Editing a minibinder against a bacterial SnoaL-like domain-containing protein

The target is a bacterial SnoaL-like domain-containing protein, with this sequence: MPIPLPGPVAAYFAADHNDGDLVALCFTENAVVVDERQTHTGRDAIRAWQAEASAKVSYTVDPFAVSEEGGRTVVSGRVAGDFPGSPVDLRYAFVVDGDKIARLEITG

We start from this minibinder of 86 residues: SLTAEELREEADRIFYDFMEEKERRGAGSIYAYMRARWFHRFLRQIVRRAARNGSVSEEDRRRLRRALRDPDIRPMVERFLRALEQ

Computed backbone of the complex, before any changes:
Amino acid sequence: MPIPLPGPVAAYFAADHNDGDLVALCFTENAVVVDERQTHTGRDAIRAWQAEASAKVSYTVDPFAVSEEGGRTVVSGRVAGDFPGSPVDLRYAFVVDGDKIARLEITG
Amino acid sequence: SLTAEELREEADRIFYDFMEEKERRGAGSIYAYMRARWFHRFLRQIVRRAARNGSVSEEDRRRLRRALRDPDIRPMVERFLRALEQ
């Protein structure tokens, strides 16, 4: 069952992650994503990041825990797909600005 | 036996050796790259859990053995399993 998430965070997990345009729209114009020590700034870069992540590897993300840590919404997401080692749990740390995501750091 | 730090270093070395071989061969398959990246994350998570728990769990060992069925990453799996035996 869905856990209670702030609106823009819920929208991110509800978006079809195989559609980088939809994912990019969850973010502010100058938002930052940090994934595996790589930084992606702005919607165009975020769209490209998501397109690369979903290319040739279909996956789903199931958010199963949430907490608030230092002004961030921290979500544990279970990522399942056709990759070796599936499923894996990742940590998603969001900074929300209004109805959009200003920053996302993925670790795990 | 190897320390958690040594296992983490081996997991990283396994991935980077795999990537170096792909680059040398000119194999630009994003499919193989993304699968190796996900497996690398899995190995790092195994090492972190083993460090907290004192050993690699039977569940994680089963998942490693299941990964042997994937011919694309089987050499990475075999190499990591050998490191666990040291």

All the structures and binding outcomes here are computed predictions, and none has been measured.

We begin with Trp38Phe, in the binder's second helix, where the tryptophan lies against the target's Val79, Phe83, Val88 and Leu90. The edit is predicted to be harmful, so the starting design remains the running best. The model cannot place the variant reliably. Presumably the smaller ring covers too little of this hydrophobic patch.

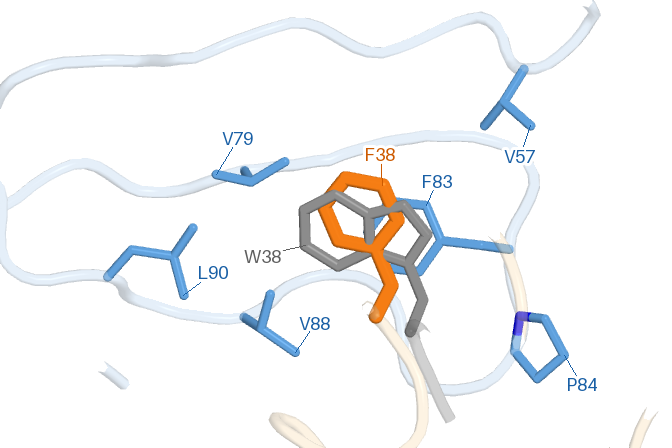
Trp38Phe, with the old side chain in gray, the new one in orange and target residues, including Val79, Phe83, Val88 and Leu90, in blue. Dashes in these pictures mark polar contacts in a single prediction; a bond that most other predictions lack is treated as absent in the text.

The next step is Asp70Arg, in a binder loop where the aspartate only grazes the target's Pro84. This variant comes out behind in the prediction, and we leave it. It has no dependable bound arrangement, but a long, charged side chain may be a poor partner for a nonpolar proline ring.

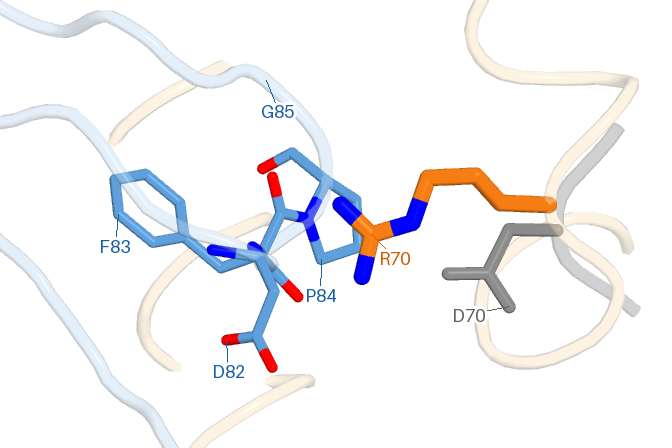
Asp70Arg, laid onto the earlier design's pose, beside target residues Asp82 to Gly85.

Back in the second helix, Arg35Ile replaces an arginine that hydrogen-bonds to the backbone of the target's Asp82 and rests on Pro84. By the model, the variant is less likely to bind, and it is dropped. Its placement is uncertain. One possible cost is that isoleucine removes a polar contact and supplies none in return.

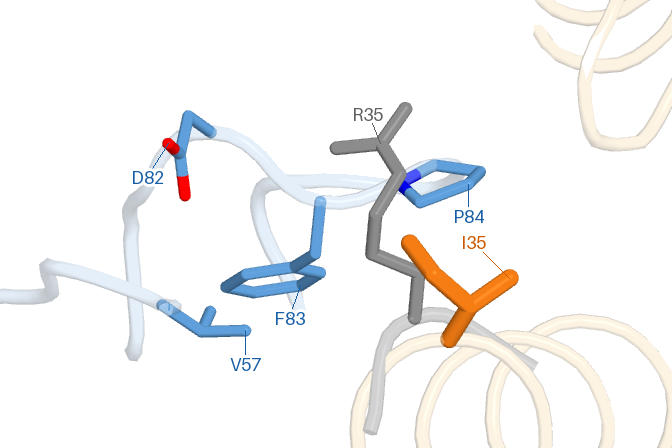
Arg35Ile, laid onto the earlier design's pose, with the target's Val57, Asp82, Phe83 and Pro84.

One helical turn along, Phe39Met changes another residue that leans on the target's Pro84. Binding is predicted to weaken, so phenylalanine stays. No clear complex emerges, though aromatic faces generally stack well on proline, and a flexible methionine may be a poor substitute.

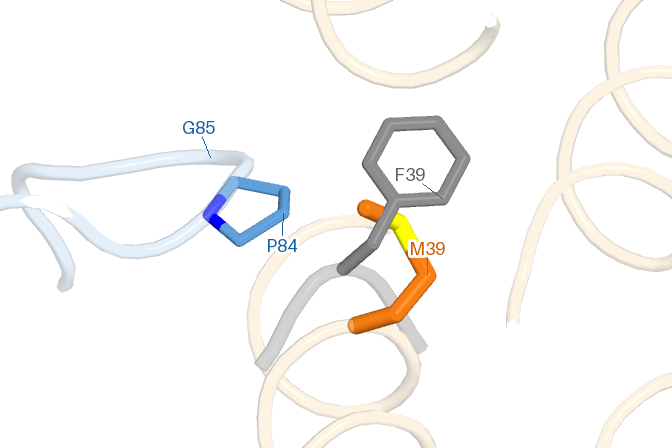
Phe39Met beside the target's Pro84 and Gly85.

Arg66His takes us to the binder's third helix, and to an arginine with no consistent target contact. The prediction counts the edit as harmful, and we discard it. The model finds no convincing way to seat the variant, and the contacts do not explain why.

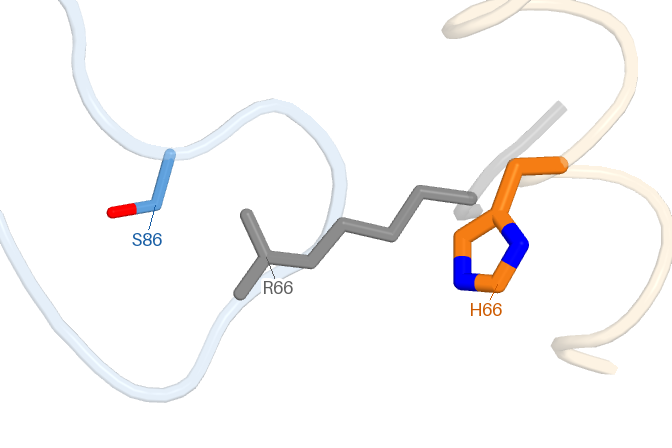
Arg66His with the target's Ser86.

In the same helix, Arg63Met replaces a residue that hydrogen-bonds to the target's backbone at Gly85 and Pro87. The variant falls behind in the prediction, leaving the starting design as the running best. Its position on the target is unresolved. A likely reason is that methionine's side chain has no hydrogen-bond donor to offer backbone carbonyls.

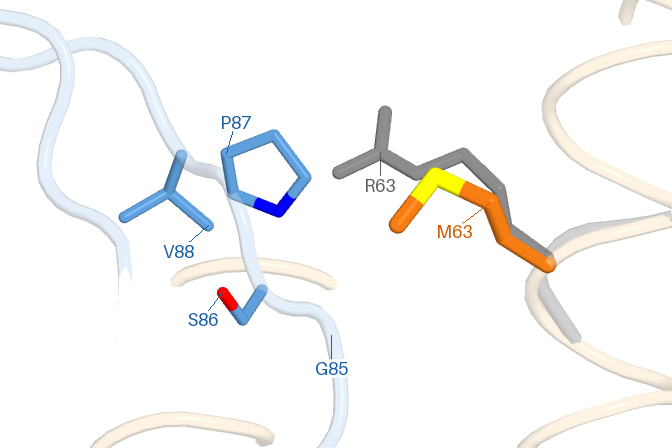
Arg63Met, laid onto the earlier design's pose, near target residues Gly85 to Val88.

Now consider Tyr31Arg, early in the second helix, where the tyrosine lies against the target's Lys56. This design is predicted to bind more tightly and becomes the running best. The arginine merely brushes Lys56, so its contacts do not account for the gain.

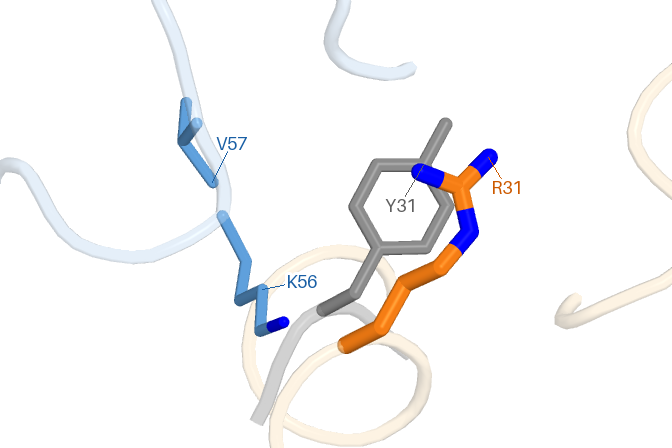
Tyr31Arg with the target's Lys56 and Val57.

Asp70Phe returns to the loop aspartate and its glancing contact with the target's Pro84. The edit is predicted to be helpful, and we carry it forward. The new ring settles against the target's Asp82, Phe83 and Pro84. The binder's Arg35 also reaches Phe83 and its Ala67 reaches Pro84, while its Trp38 loses touch with the target's Val57. Probably a broad nonpolar face suits this target loop better than a negative charge near Asp82.

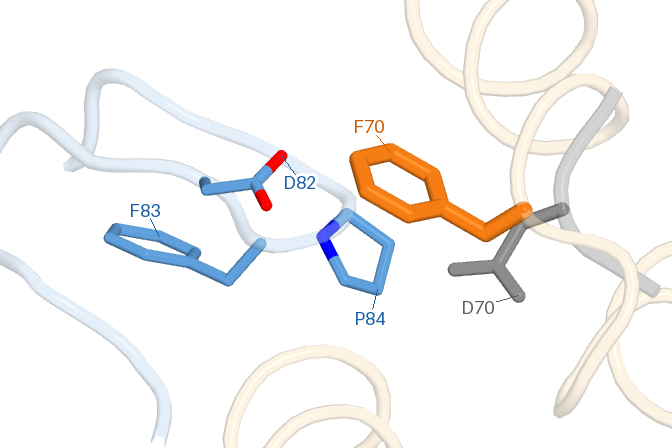
Asp70Phe with the target's Asp82, Phe83 and Pro84.

Ala67Asn alters the third-helix alanine that now touches the target's Pro84. The edit is predicted to be harmless but no improvement, so we keep alanine. Asparagine hydrogen-bonds to the backbone of the target's Gly85, and the binder's Arg31 forms a salt bridge with Asp82. However, the binder's Met34, Arg35 and Phe70 lose their packing against Ala53, Phe83 and Asp82, respectively. The gains and losses may simply cancel.

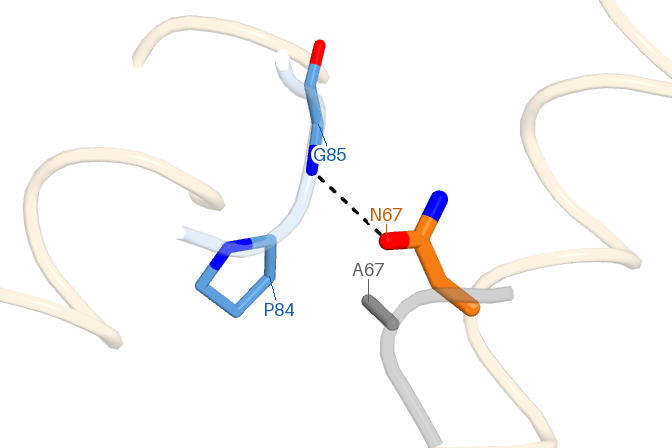
Ala67Asn beside the target's Pro84 and Gly85.

Ile30Pro comes near the start of the second helix, where isoleucine touches the target's Ala55 and Lys56. The variant comes out ahead in the prediction and is our new running best. Proline keeps only the Lys56 contact, and the binder's Met34 now meets that lysine too. Proline is often tolerated at the beginning of a helix, and its rigidity may help seat this one.

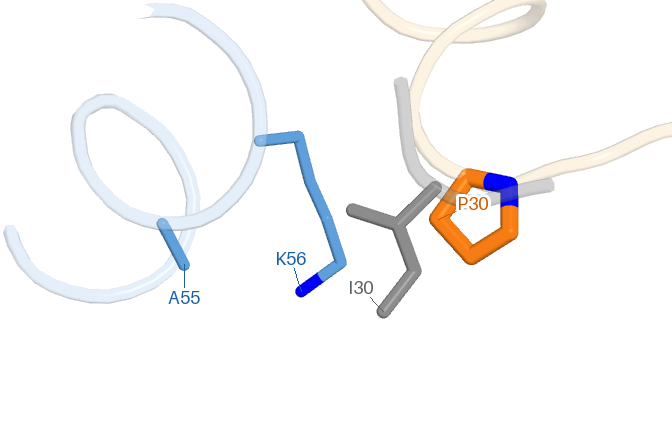
Ile30Pro with the target's Ala55 and Lys56.

With Phe70Trp, we enlarge the loop ring that covers the target's Asp82, Phe83 and Pro84. Predicted binding is about the same, and phenylalanine stays. Tryptophan touches the same residues, while the binder's Arg35 loses its hydrogen bond and salt bridge to Asp82. Either aromatic ring seems able to serve here, with no net benefit from extra size.

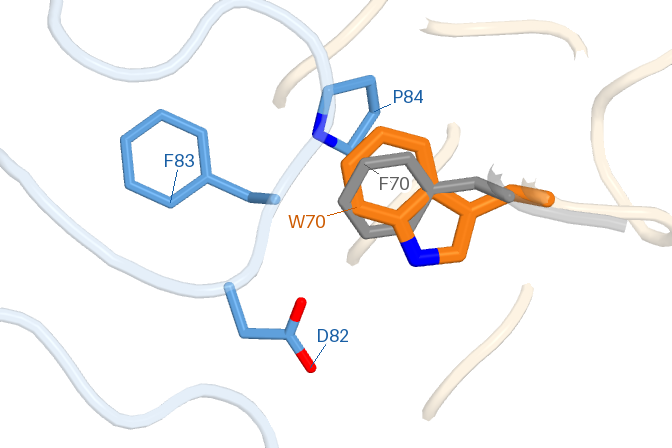
Phe70Trp with the target's Asp82, Phe83 and Pro84.

Arg63Asp reverses the charge of the third-helix residue that bonds to the target's backbone at Gly85 and Pro87. By the model, this variant is far less likely to bind, and we set it aside. It finds no reliable placement. Like methionine, aspartate cannot donate those hydrogen bonds, and its negative charge may also be unwelcome beside carbonyl oxygens.

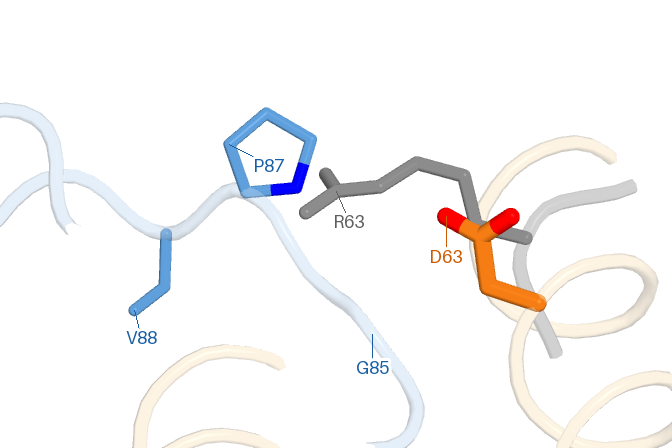
Arg63Asp near the target's Gly85, Pro87 and Val88.

Phe70Val puts a small, branched side chain in the loop, in place of the ring lying over the target's Asp82, Phe83 and Pro84. The edit is predicted to be very harmful and is not kept. The model cannot settle on a complex, plausibly because valine is too short to span that surface.

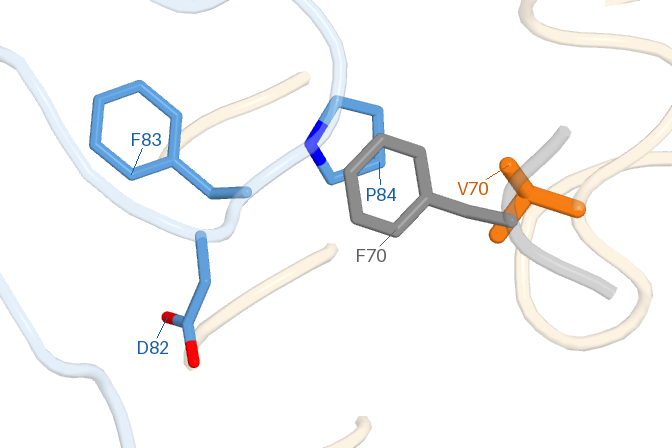
Phe70Val with the target's Asp82, Phe83 and Pro84.

In the second helix, Phe42Met replaces a ring that contacts the target's Gly85 and Val88. The variant is predicted to bind more weakly, so the running best stands. Methionine retains only Gly85. The binder's Trp38 gains contact with Pro84, but its Met34 leaves Lys56, and its Gln45 and Arg63 lose hydrogen bonds to Asp89 and Gly85, respectively. The ring may help hold its neighbours in register with the target.

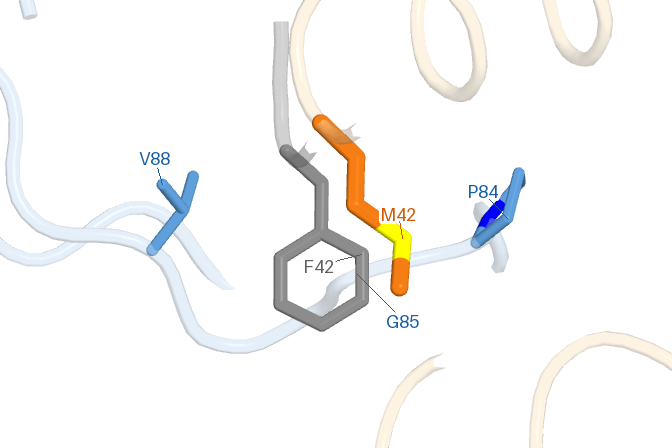
Phe42Met beside the target's Pro84, Gly85 and Val88.

Trp38Val revisits the second-helix tryptophan that sits among the target's Val79, Phe83, Val88 and Leu90. This design comes out far behind in the prediction, and tryptophan stays. There is no trustworthy complex to inspect, but together with the phenylalanine result, this suggests that the patch needs a large side chain to fill it.

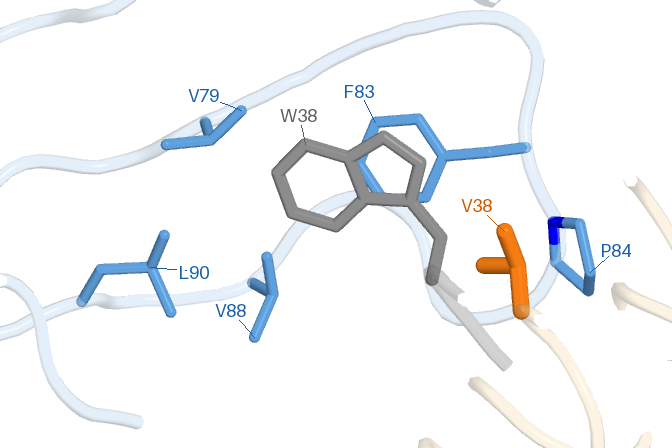
Trp38Val with the target's Val79, Phe83, Pro84, Val88 and Leu90.

Arg35Glu reverses a charge in the second helix. In the running best, this arginine touches the target's Pro84 and holds Asp82 through a salt bridge and a hydrogen bond to its backbone. The variant is more likely to bind, by the model, and becomes the running best. Glutamate keeps only the Pro84 contact, and the binder's Arg37 loses its salt bridge to the target's Glu36. Meanwhile, the binder's Arg31 gains hydrogen bonds to the target's backbone at Lys56 and Asp82. Perhaps glutamate helps position Arg31 to take over at Asp82. The earlier isoleucine variant still had tyrosine at 31, so it had no such replacement available.

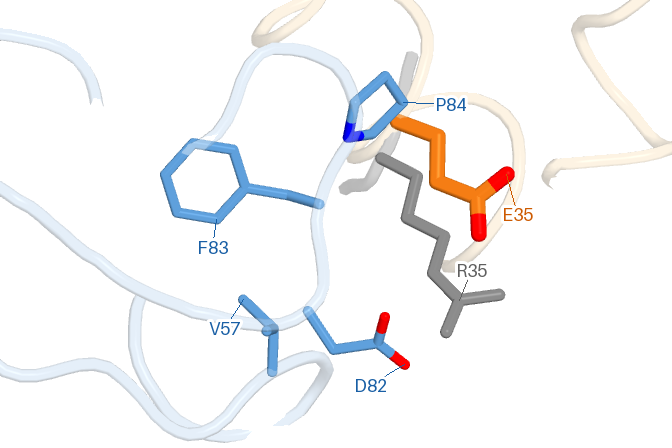
Arg35Glu with the target's Val57, Asp82, Phe83 and Pro84.

Phe42Ile changes the second-helix ring that, in this running best, rests on the target's Gly85. Binding is predicted to be much weaker, and we keep phenylalanine. Isoleucine touches Gly85 and Val88, and the binder's third helix gains contacts along the target's Pro84 to Ser86. Yet the binder's Trp38 loses Val88 and Leu90, and its Gln45 loses the hydrogen bond to Asp89. As with methionine, removing the ring seems to shift the binder, here at the expense of the tryptophan's packing.

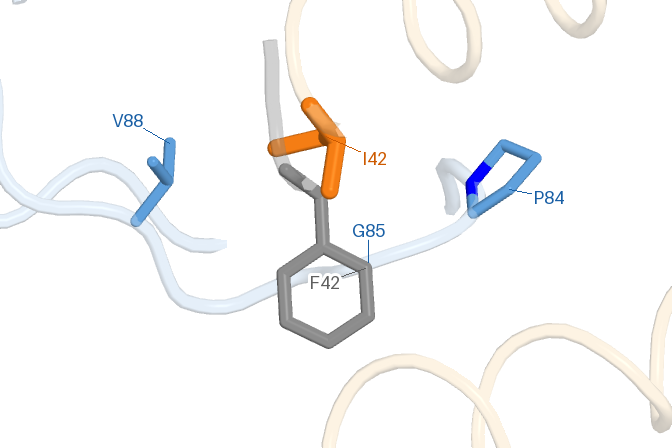
Phe42Ile beside the target's Pro84, Gly85 and Val88.

Phe70Leu puts an aliphatic side chain where the loop's ring meets the target's Asp82, Phe83 and Pro84. The prediction puts it far behind, and it is dropped. Leucine reaches only Pro84, although the binder's Arg37 regains its salt bridge with the target's Glu36. Being hydrophobic is apparently not enough without a broad, flat face.

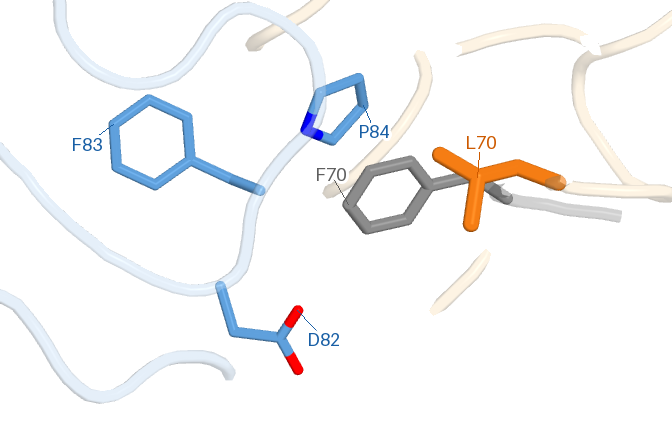
Phe70Leu with the target's Asp82, Phe83 and Pro84.

Phe70Asp restores the original loop residue in place of that same ring over the target's Asp82, Phe83 and Pro84. The variant is predicted to bind far more weakly, so phenylalanine remains. Aspartate only skims Pro84, and the binder's Arg37 again pairs with the target's Glu36. The design appears to rely on aromatic packing here even with the other edits in place.

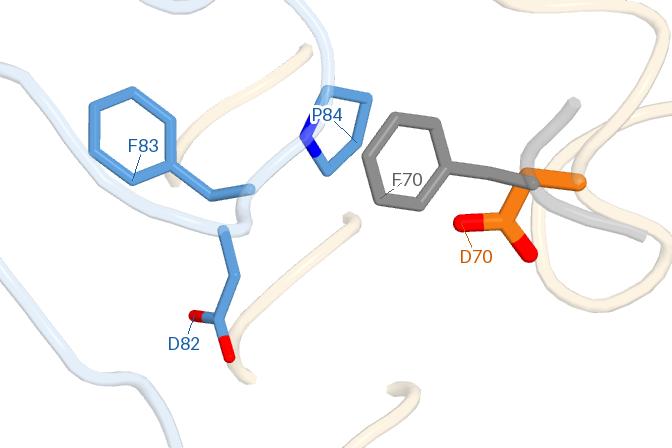
Phe70Asp with the target's Asp82, Phe83 and Pro84.

The best design overall carries Ile30Pro, Tyr31Arg, Arg35Glu and Asp70Phe. It comes out far ahead of the start in the prediction, and its interface is modelled with confidence. Here is its sequence: SLTAEELREEADRIFYDFMEEKERRGAGSPRAYMEARWFHRFLRQIVRRAARNGSVSEEDRRRLRRALRFPDIRPMVERFLRALEQ

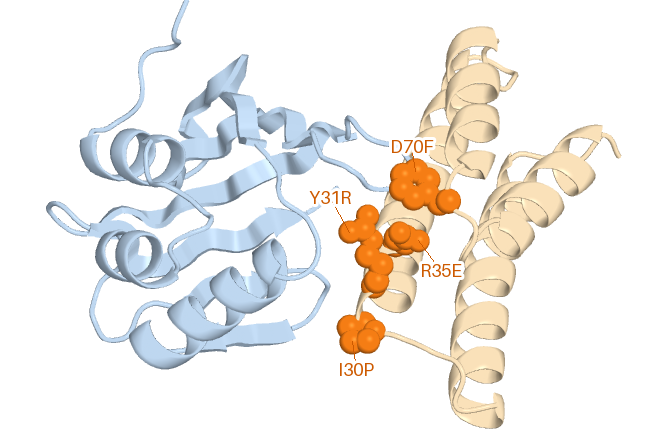
The whole final complex, with the target in pale blue, the binder in pale orange and the side chains that differ from the start as orange spheres.

So what does this target want from a binder? The predictions favor aromatic side chains at the centre of the interface. Tryptophan at binder position 38 covers the target's Val79, Phe83, Val88 and Leu90, while phenylalanines at 39 and 42 meet its Pro84 and Gly85. At binder position 70, phenylalanine or tryptophan spans the target loop from Asp82 to Pro84.

Around those rings, the predictions favor hydrogen-bond donors facing the target's backbone: arginine at binder position 63 for Gly85 and Pro87, and arginine at 31 for Lys56 and Asp82, accompanied by proline at 30 and glutamate at 35. In the final model, the binder's Arg31 and Arg69 also form salt bridges with the target's Asp82, its Arg41 pairs with the target's Asp35 and Glu36, and its Gln45 bonds to the backbone of Asp89, though positions 41, 45 and 69 were never edited.

The predictions argue against smaller or non-aromatic replacements for the central rings, against a charge at binder position 70 and against giving up the donor at 63. They also disfavor isoleucine at 35 and histidine at 66, at least in the starting design. Added contacts alone do not make a design better by the model, particularly when they come at the cost of the packing around the binder's Trp38.